Nanobody substitutions against an Actinokineospora carrier domain

The target was a carrier domain-containing protein from Actinokineospora, possibly a single domain of it.

Target sequence: MSGVPGGARTIEAVTRFVLERFLPDVPADELDPDLDLVAAGVLDSLGVLRLLTWLQDTYDVPAHEVDLVELRSVRAVARLAETPVRAG

Starting nanobody, numbered sequentially like the target and not by an antibody scheme: EVQLLESGGGLVQPGGSLRLSCAASGRTSGILIMAWFRQAPGKERELVSEIKWGGSTRYADSVKGRFTISRDNSKNTLYLQMNSLKPEDTAVYYCNALQWRNGLLGLYWGQGTLVTVSS

Every structure and every change in binding described here came from computer prediction, and none was measured at the bench.

Mutant 1. We begin with L105F, in the binder's CDR3, which raised predicted affinity over the starting design. The leucine had rested against target V48, V66 and L68, while its backbone hydrogen-bonded to the backbone of target E65 and V66. Phenylalanine kept that pairing and the contacts with V48 and L68, and exchanged the side-chain contact with V66 for one with L71. The larger ring probably reached farther across this hydrophobic patch. This mutant became the template, the best design so far and the one on which the next substitutions were made.

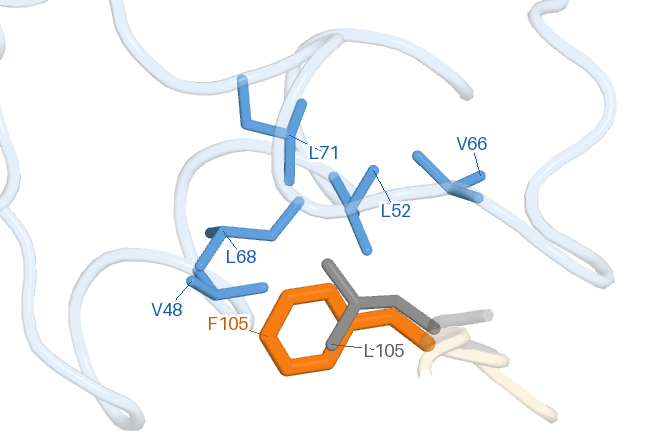
L105F near target V48, V66, L68 and L71, with the old side chain in gray, the new one in orange and target residues in blue. Dashes in these pictures mark polar contacts in a single prediction; the text goes by what most predictions agree on, which may be fewer bonds.

Mutant 2. L98R/L107V, both in CDR3, brought a large predicted loss. In the template, binder L98 lay against target S45, V48 and L49. Binder L107 touched target L52, T53 and A63 and made a backbone hydrogen bond to A63. The mutant could not be placed reliably on the target, so it had no new contacts to inspect. Arginine may have put a charge on a largely nonpolar surface, and valine may have been too short, but their effects could not be separated. The template stayed.

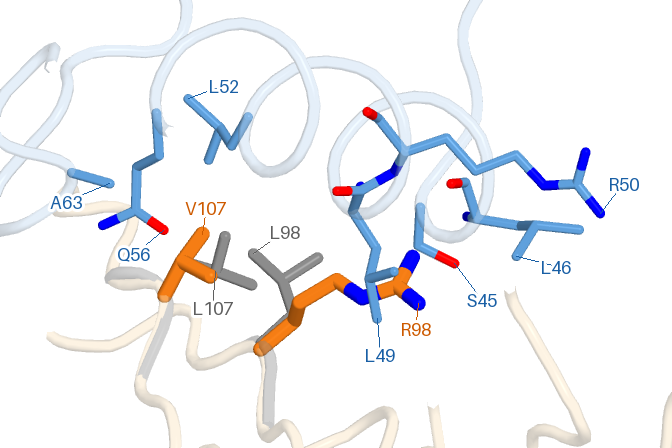
L98R/L107V laid onto the earlier design's pose, with target S45, L49, L52 and A63 among the residues drawn.

Mutant 3. With G106D, predicted affinity fell sharply. This CDR3 glycine had only grazed target A63, H64 and E65, and with aspartate in its place the binding mode became uncertain. An acid beside target E65, or the loss of glycine's flexibility, might have been costly in this background, though the contacts did not settle the cause. The substitution was not kept here.

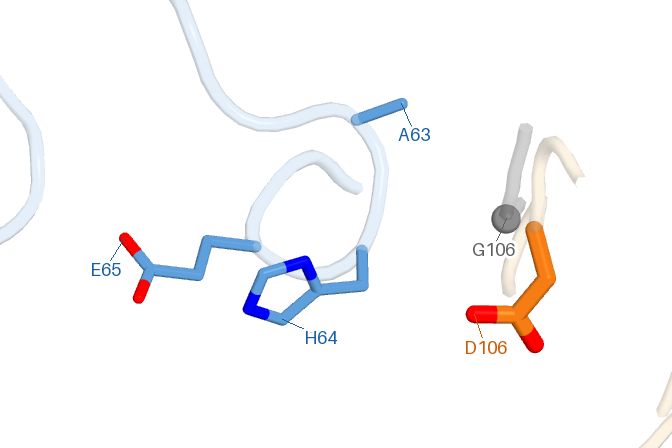
G106D beside target A63, H64 and E65.

Mutant 4. The CDR3 pair N102G/F105I ranked far worse than the template. Binder N102 had made no lasting contact with the target, whereas F105 spanned target V48, L68 and L71. No dependable complex emerged for the mutant. Isoleucine, shorter and branched close to the backbone, may have covered that patch poorly, and the new glycine may have loosened the loop. Both were dropped.

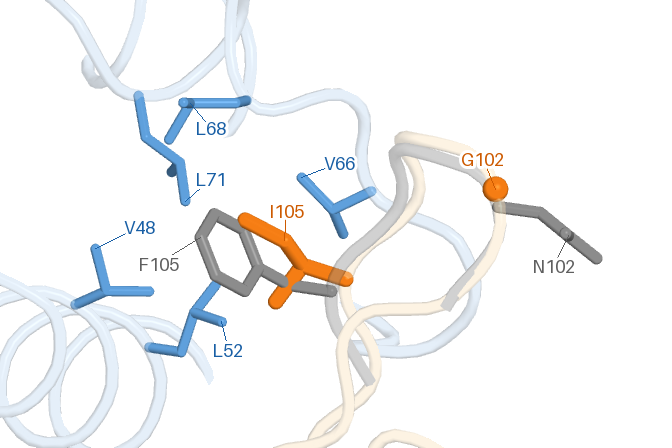
N102G/F105I, with target V48, L52, V66, L68 and L71.

Mutant 5. R58F/N96F was strongly disfavored by the calculation. Binder R58, in CDR2, had leaned on target L46, and binder N96, at the base of CDR3, had brushed target L49 and T53. Adding aromatic rings near exposed leucines can look attractive, yet the prediction no longer settled on a trustworthy arrangement. Either ring might have lacked room, and the template was unchanged.

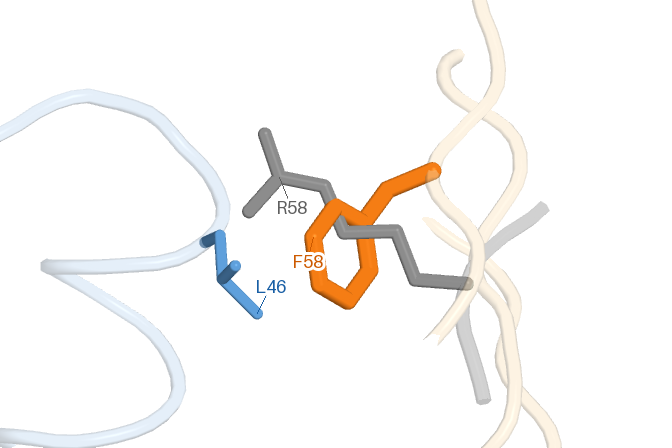
The R58F substitution of this mutant, next to target L46.

Mutant 6. N96F alone also gave a large predicted loss. The asparagine's light contact with target L49 and T53 again gave way to an uncertain complex. This substitution was therefore enough to account for the previous result, leaving the effect of R58F unknown. A light contact need not mean spare room, and a ring here probably crowded the target helix or the binder's own neighboring side chains. N96 remained.

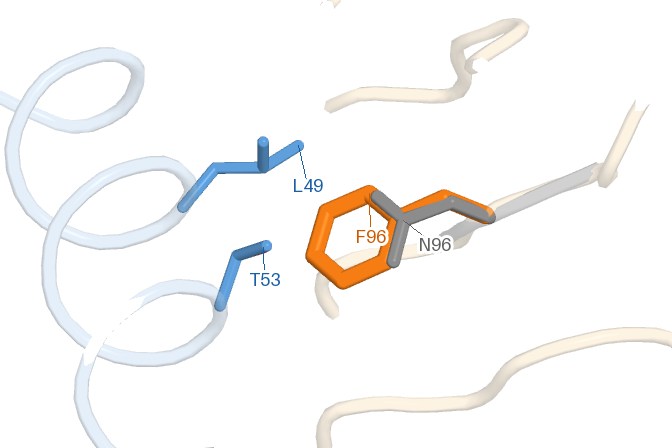
N96F laid onto the earlier design's pose, near target L49 and T53.

Mutant 7. For L104I/F105Y, in CDR3, predicted affinity was lower. Isoleucine touched target E65, V66 and D67 just as leucine had. Tyrosine still met target V48, L68 and L71, but its backbone hydrogen bond to E65 disappeared while the one to V66 survived. Binder G103 also gained a backbone bond to target L68. The loop may have shifted to accommodate a hydroxyl on a nonpolar patch, or in response to the branched isoleucine. Neither substitution was carried forward.

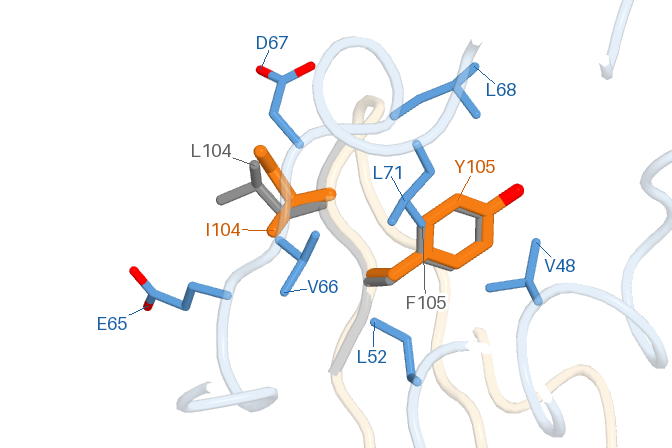
L104I/F105Y, with target V48, E65, V66, D67, L68 and L71.

Mutant 8. Next came E50Y/G106D, and predicted affinity rose sharply. In CDR2, tyrosine lay against target L46 as the glutamate had, offering that leucine an aromatic face in place of a charge. Where glycine had made only glancing contact, D106 sat against target H64 and hydrogen-bonded both to it and to the backbone of target E65. Binder W100 lost a contact with target L68. Recall that G106D alone had brought a large predicted loss, so either E50Y outweighed it or the aspartate's value depended on position 50. Perhaps a better fit at L46 steadied the complex enough for the new bonds to form, but E50Y was never tried alone. The pair entered the template.

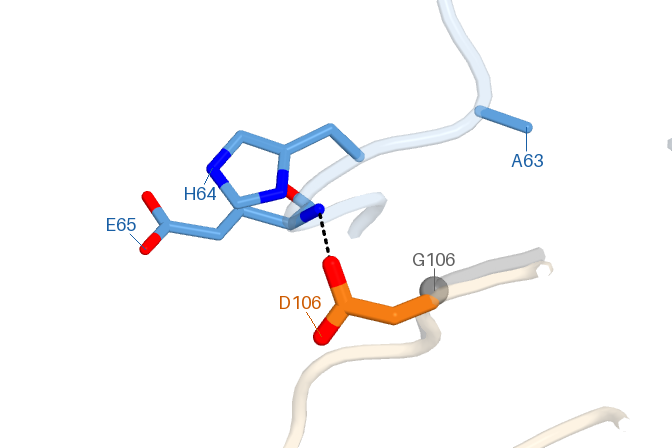
The G106D substitution of this mutant, beside target A63, H64 and E65.

Mutant 9. W53D/N96S produced a further predicted gain. Binder position 53, in CDR2, had no persistent target contact as either tryptophan or aspartate. In the current template, binder N96 had touched target L49 and hydrogen-bonded to target T53, whereas serine only skimmed L49. The design thus ranked better while losing a hydrogen bond, which the contacts did not explain. A smaller residue at 96 may have eased crowding, consistent with the phenylalanine result, but the CDR2 change could also have contributed. Both were carried forward.

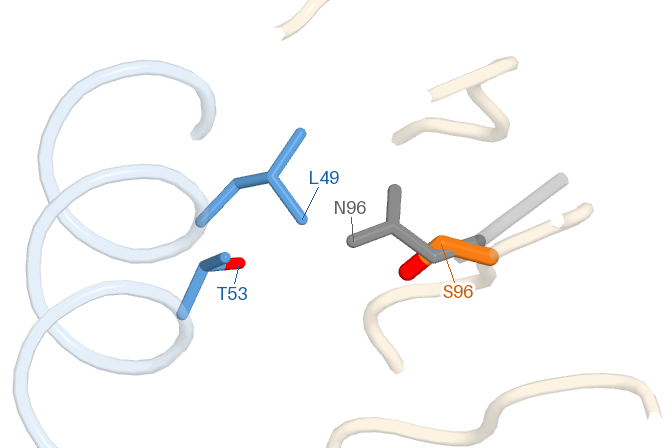
The N96S substitution of this mutant, near target L49 and T53.

Mutant 10. S96N/D106G restored two starting residues and ranked worse. Asparagine, like serine, made only slight contact with target L49 and did not recover its bond to T53. Glycine gave up the aspartate's hydrogen bonds to target H64 and the E65 backbone, and merely brushed A63 and H64. Those lost bonds were the most visible explanation, although the change at 96 may have shared in the cost. The template kept S96 and D106.

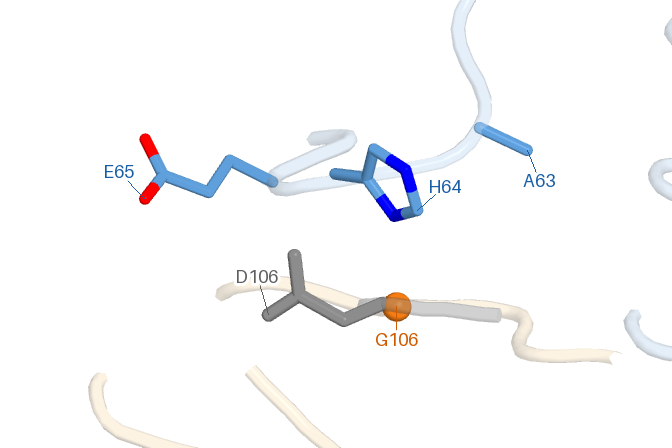
The D106G substitution of this mutant, with target A63, H64 and E65.

Mutant 11. Predicted affinity dropped steeply with L104K/F105W. Binder L104 had rested along target E65 and D67, so a lysine might have been expected to find acidic partners. However, the mutant had no well-defined placement on the target. Tryptophan may have been too bulky for the V48, L68 and L71 patch that held F105, or lysine may have been a poor replacement for the leucine's nonpolar contact. The pair was discarded.

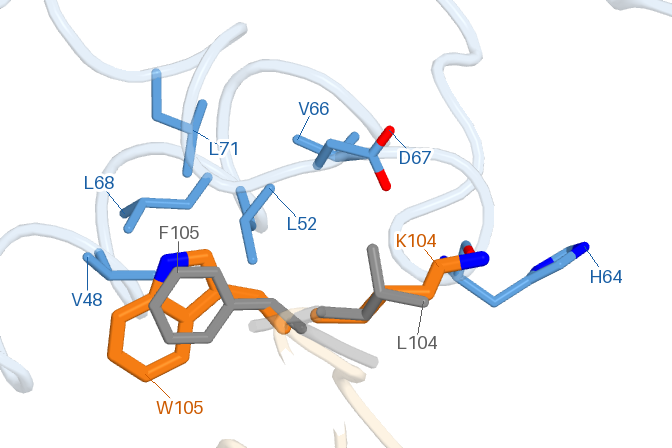
L104K/F105W, with target V48, V66, D67, L68 and L71 among the residues drawn.

Mutant 12. K52L, in CDR2, left predicted affinity essentially unchanged. The lysine had been in marginal contact with target D44, S45 and L46, and leucine kept only a light touch on S45. This position seemed to lie at the rim, where exchanging a charge for a hydrophobic side chain mattered little. K52 stayed in the template.

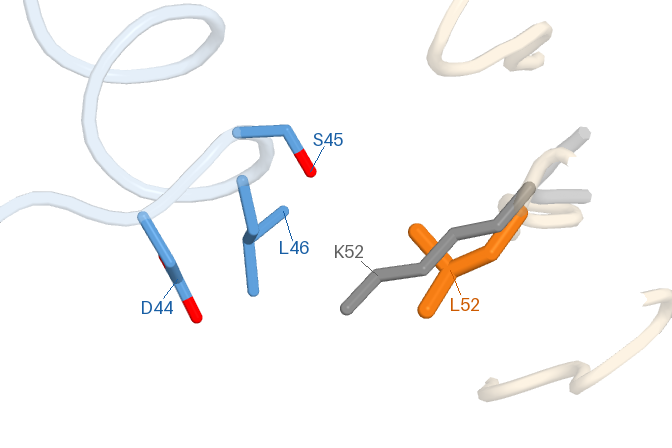
K52L near target D44, S45 and L46.

Mutant 13. The calculation disfavored F105L/D106G, another return to starting residues. Leucine kept the backbone pairing with target E65 and V66, and its side chain regained V66 but lost L71. Glycine again lacked the hydrogen bonds to target H64 and E65, and binder Y108 picked up a contact with H64. The result agreed with mutant 1 on the value of phenylalanine and with mutant 10 on that of aspartate, without showing how much each contributed. Both F105 and D106 were retained.

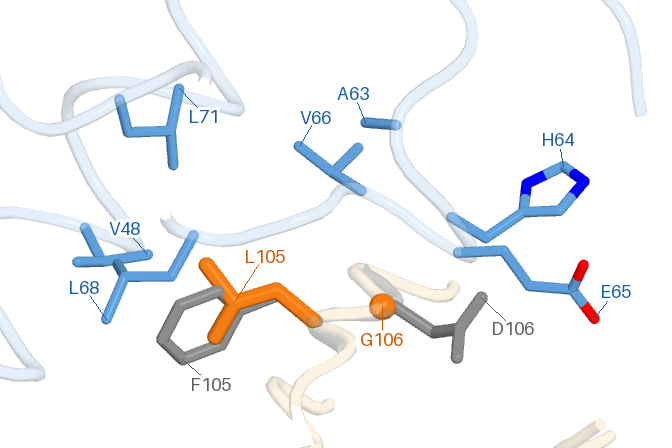
F105L/D106G, with target V48, H64, E65, V66, L68 and L71.

Mutant 14. L32V/L98H led to a large predicted loss. Binder L32, in CDR1, had touched target S45, and binder L98 had covered S45, V48 and L49 on the same helix. The mutant's position on the target could not be predicted with confidence. Shortening one leucine and replacing the other with a polar ring may have weakened the fit against this helix, though neither change was isolated. The template kept both leucines.

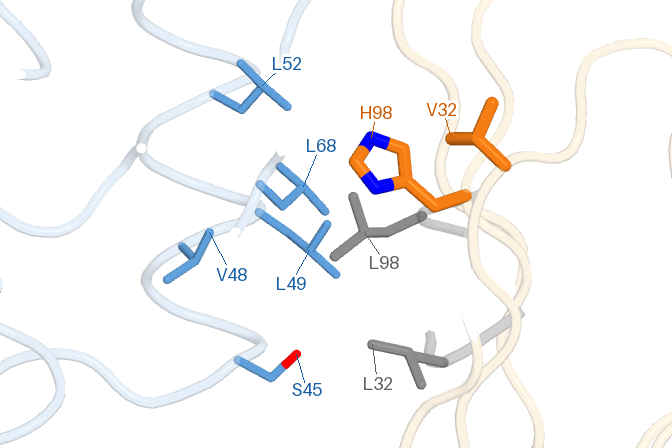
L32V/L98H, with target S45, V48, L49, L52 and L68.

Mutant 15. Predicted affinity was much lower for L98F/G103S, both in CDR3. Binder G103 had passed lightly over target V66, D67 and L68, and L98 had occupied its usual place against S45, V48 and L49. Again no reliable complex was obtained. Phenylalanine is hydrophobic, so if position 98 was responsible, shape probably mattered as well as polarity. Serine could equally have disturbed a turn that needed glycine. Neither was adopted.

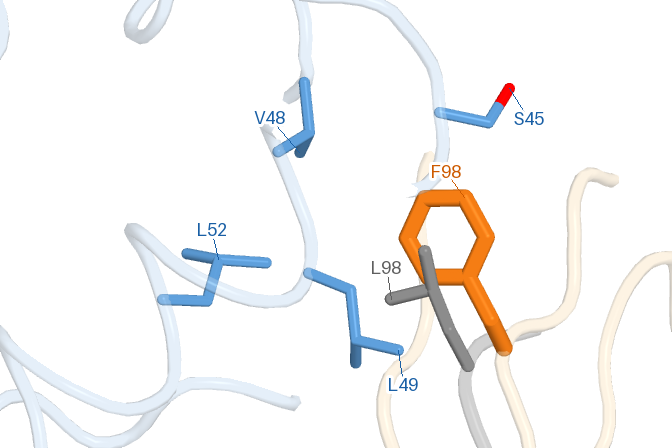
The L98F substitution of this mutant, near target S45, V48, L49 and L52.

Mutant 16. S29D/R58G was favored by the calculation. Neither binder position 29, in CDR1, nor position 58, in CDR2, made a stable target contact before or after, as R58 no longer reached target L46 in this template. The contacts therefore offered no explanation, and any effect on loop shape or overall charge was conjecture. The mutant became the template.

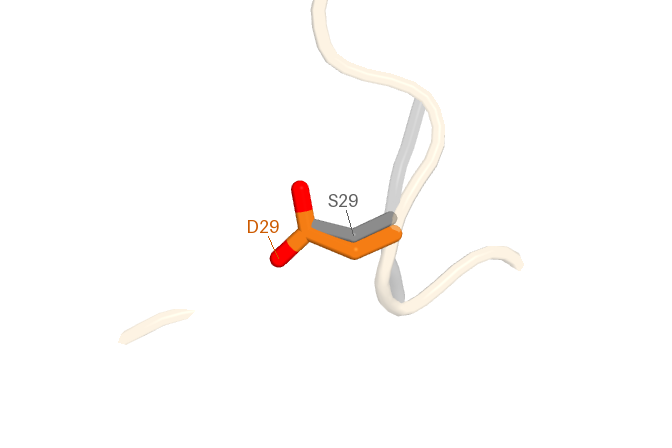
The S29D substitution of this mutant, with no target residue close enough to be drawn.

Mutant 17. Y50F ranked about the same as the template. Phenylalanine rested against target L46 just as tyrosine did. This suggested that the ring provided the useful contact and that the hydroxyl added little. Y50 was left in place.

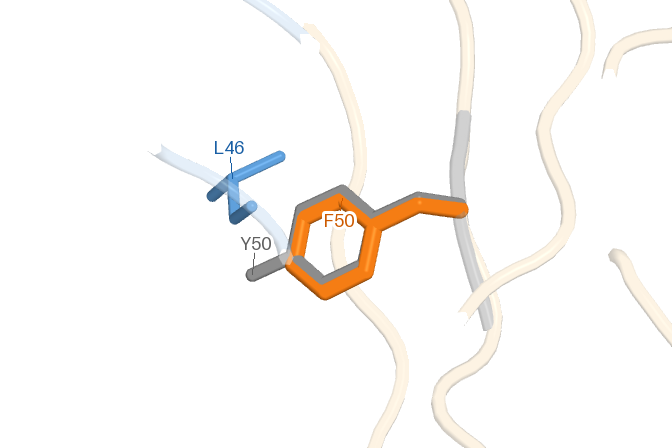
Y50F beside target L46.

The best design overall was mutant 16, which carried S29D/E50Y/W53D/R58G/N96S/L105F/G106D. Its predicted affinity was far higher than that of the starting nanobody, and its interface was modelled with confidence.

Final sequence: EVQLLESGGGLVQPGGSLRLSCAASGRTDGILIMAWFRQAPGKERELVSYIKDGGSTGYADSVKGRFTISRDNSKNTLYLQMNSLKPEDTAVYYCSALQWRNGLFDLYWGQGTLVTVSS

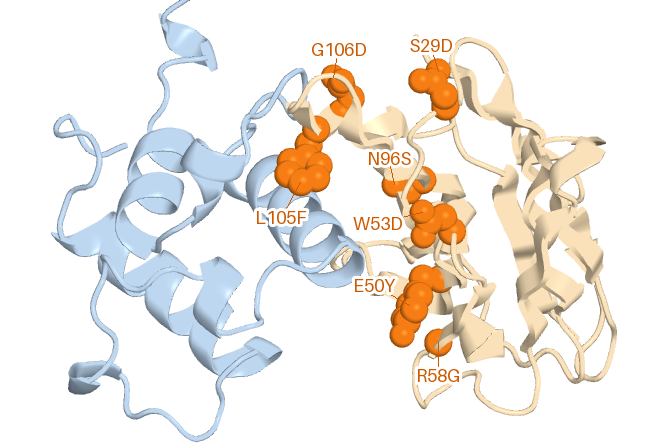
The whole final complex, with the target in pale blue, the binder in pale orange and the side chains that differ from the start as orange spheres.

So what did this target want from a binder? The predictions favored nonpolar cover for its helical surface. Binder L32, I33, F37 and L98 together met target S45, L46, V48 and L49, and binder L107 and W109 extended the cover to target L52 and T53. At binder position 50, either tyrosine or phenylalanine suited target L46. At 105, phenylalanine was preferred to leucine for the patch of target V48, L68 and L71.

Along the target's loop from A63 to D67, the predictions favored a closely paired CDR3, with backbone hydrogen bonds from binder F105 and L107 and with L104 lying alongside. Aspartate at 106 sat against target H64 and bonded to the E65 backbone, but it appeared in favored designs only once position 50 was aromatic. The final model also had polar links from binder R45 to target D57, binder W109 to target Q56, and binder K52 to target D44, although the lysine had been replaceable in an earlier template.

The calculation favored keeping binder position 96 small and polar and avoiding phenylalanine there. It also disfavored every mutant that replaced L98, G103, L104 or L107, or that put isoleucine, tyrosine or tryptophan at 105. Those substitutions all came in pairs, so they were grounds for caution and did not establish a rule for any one position.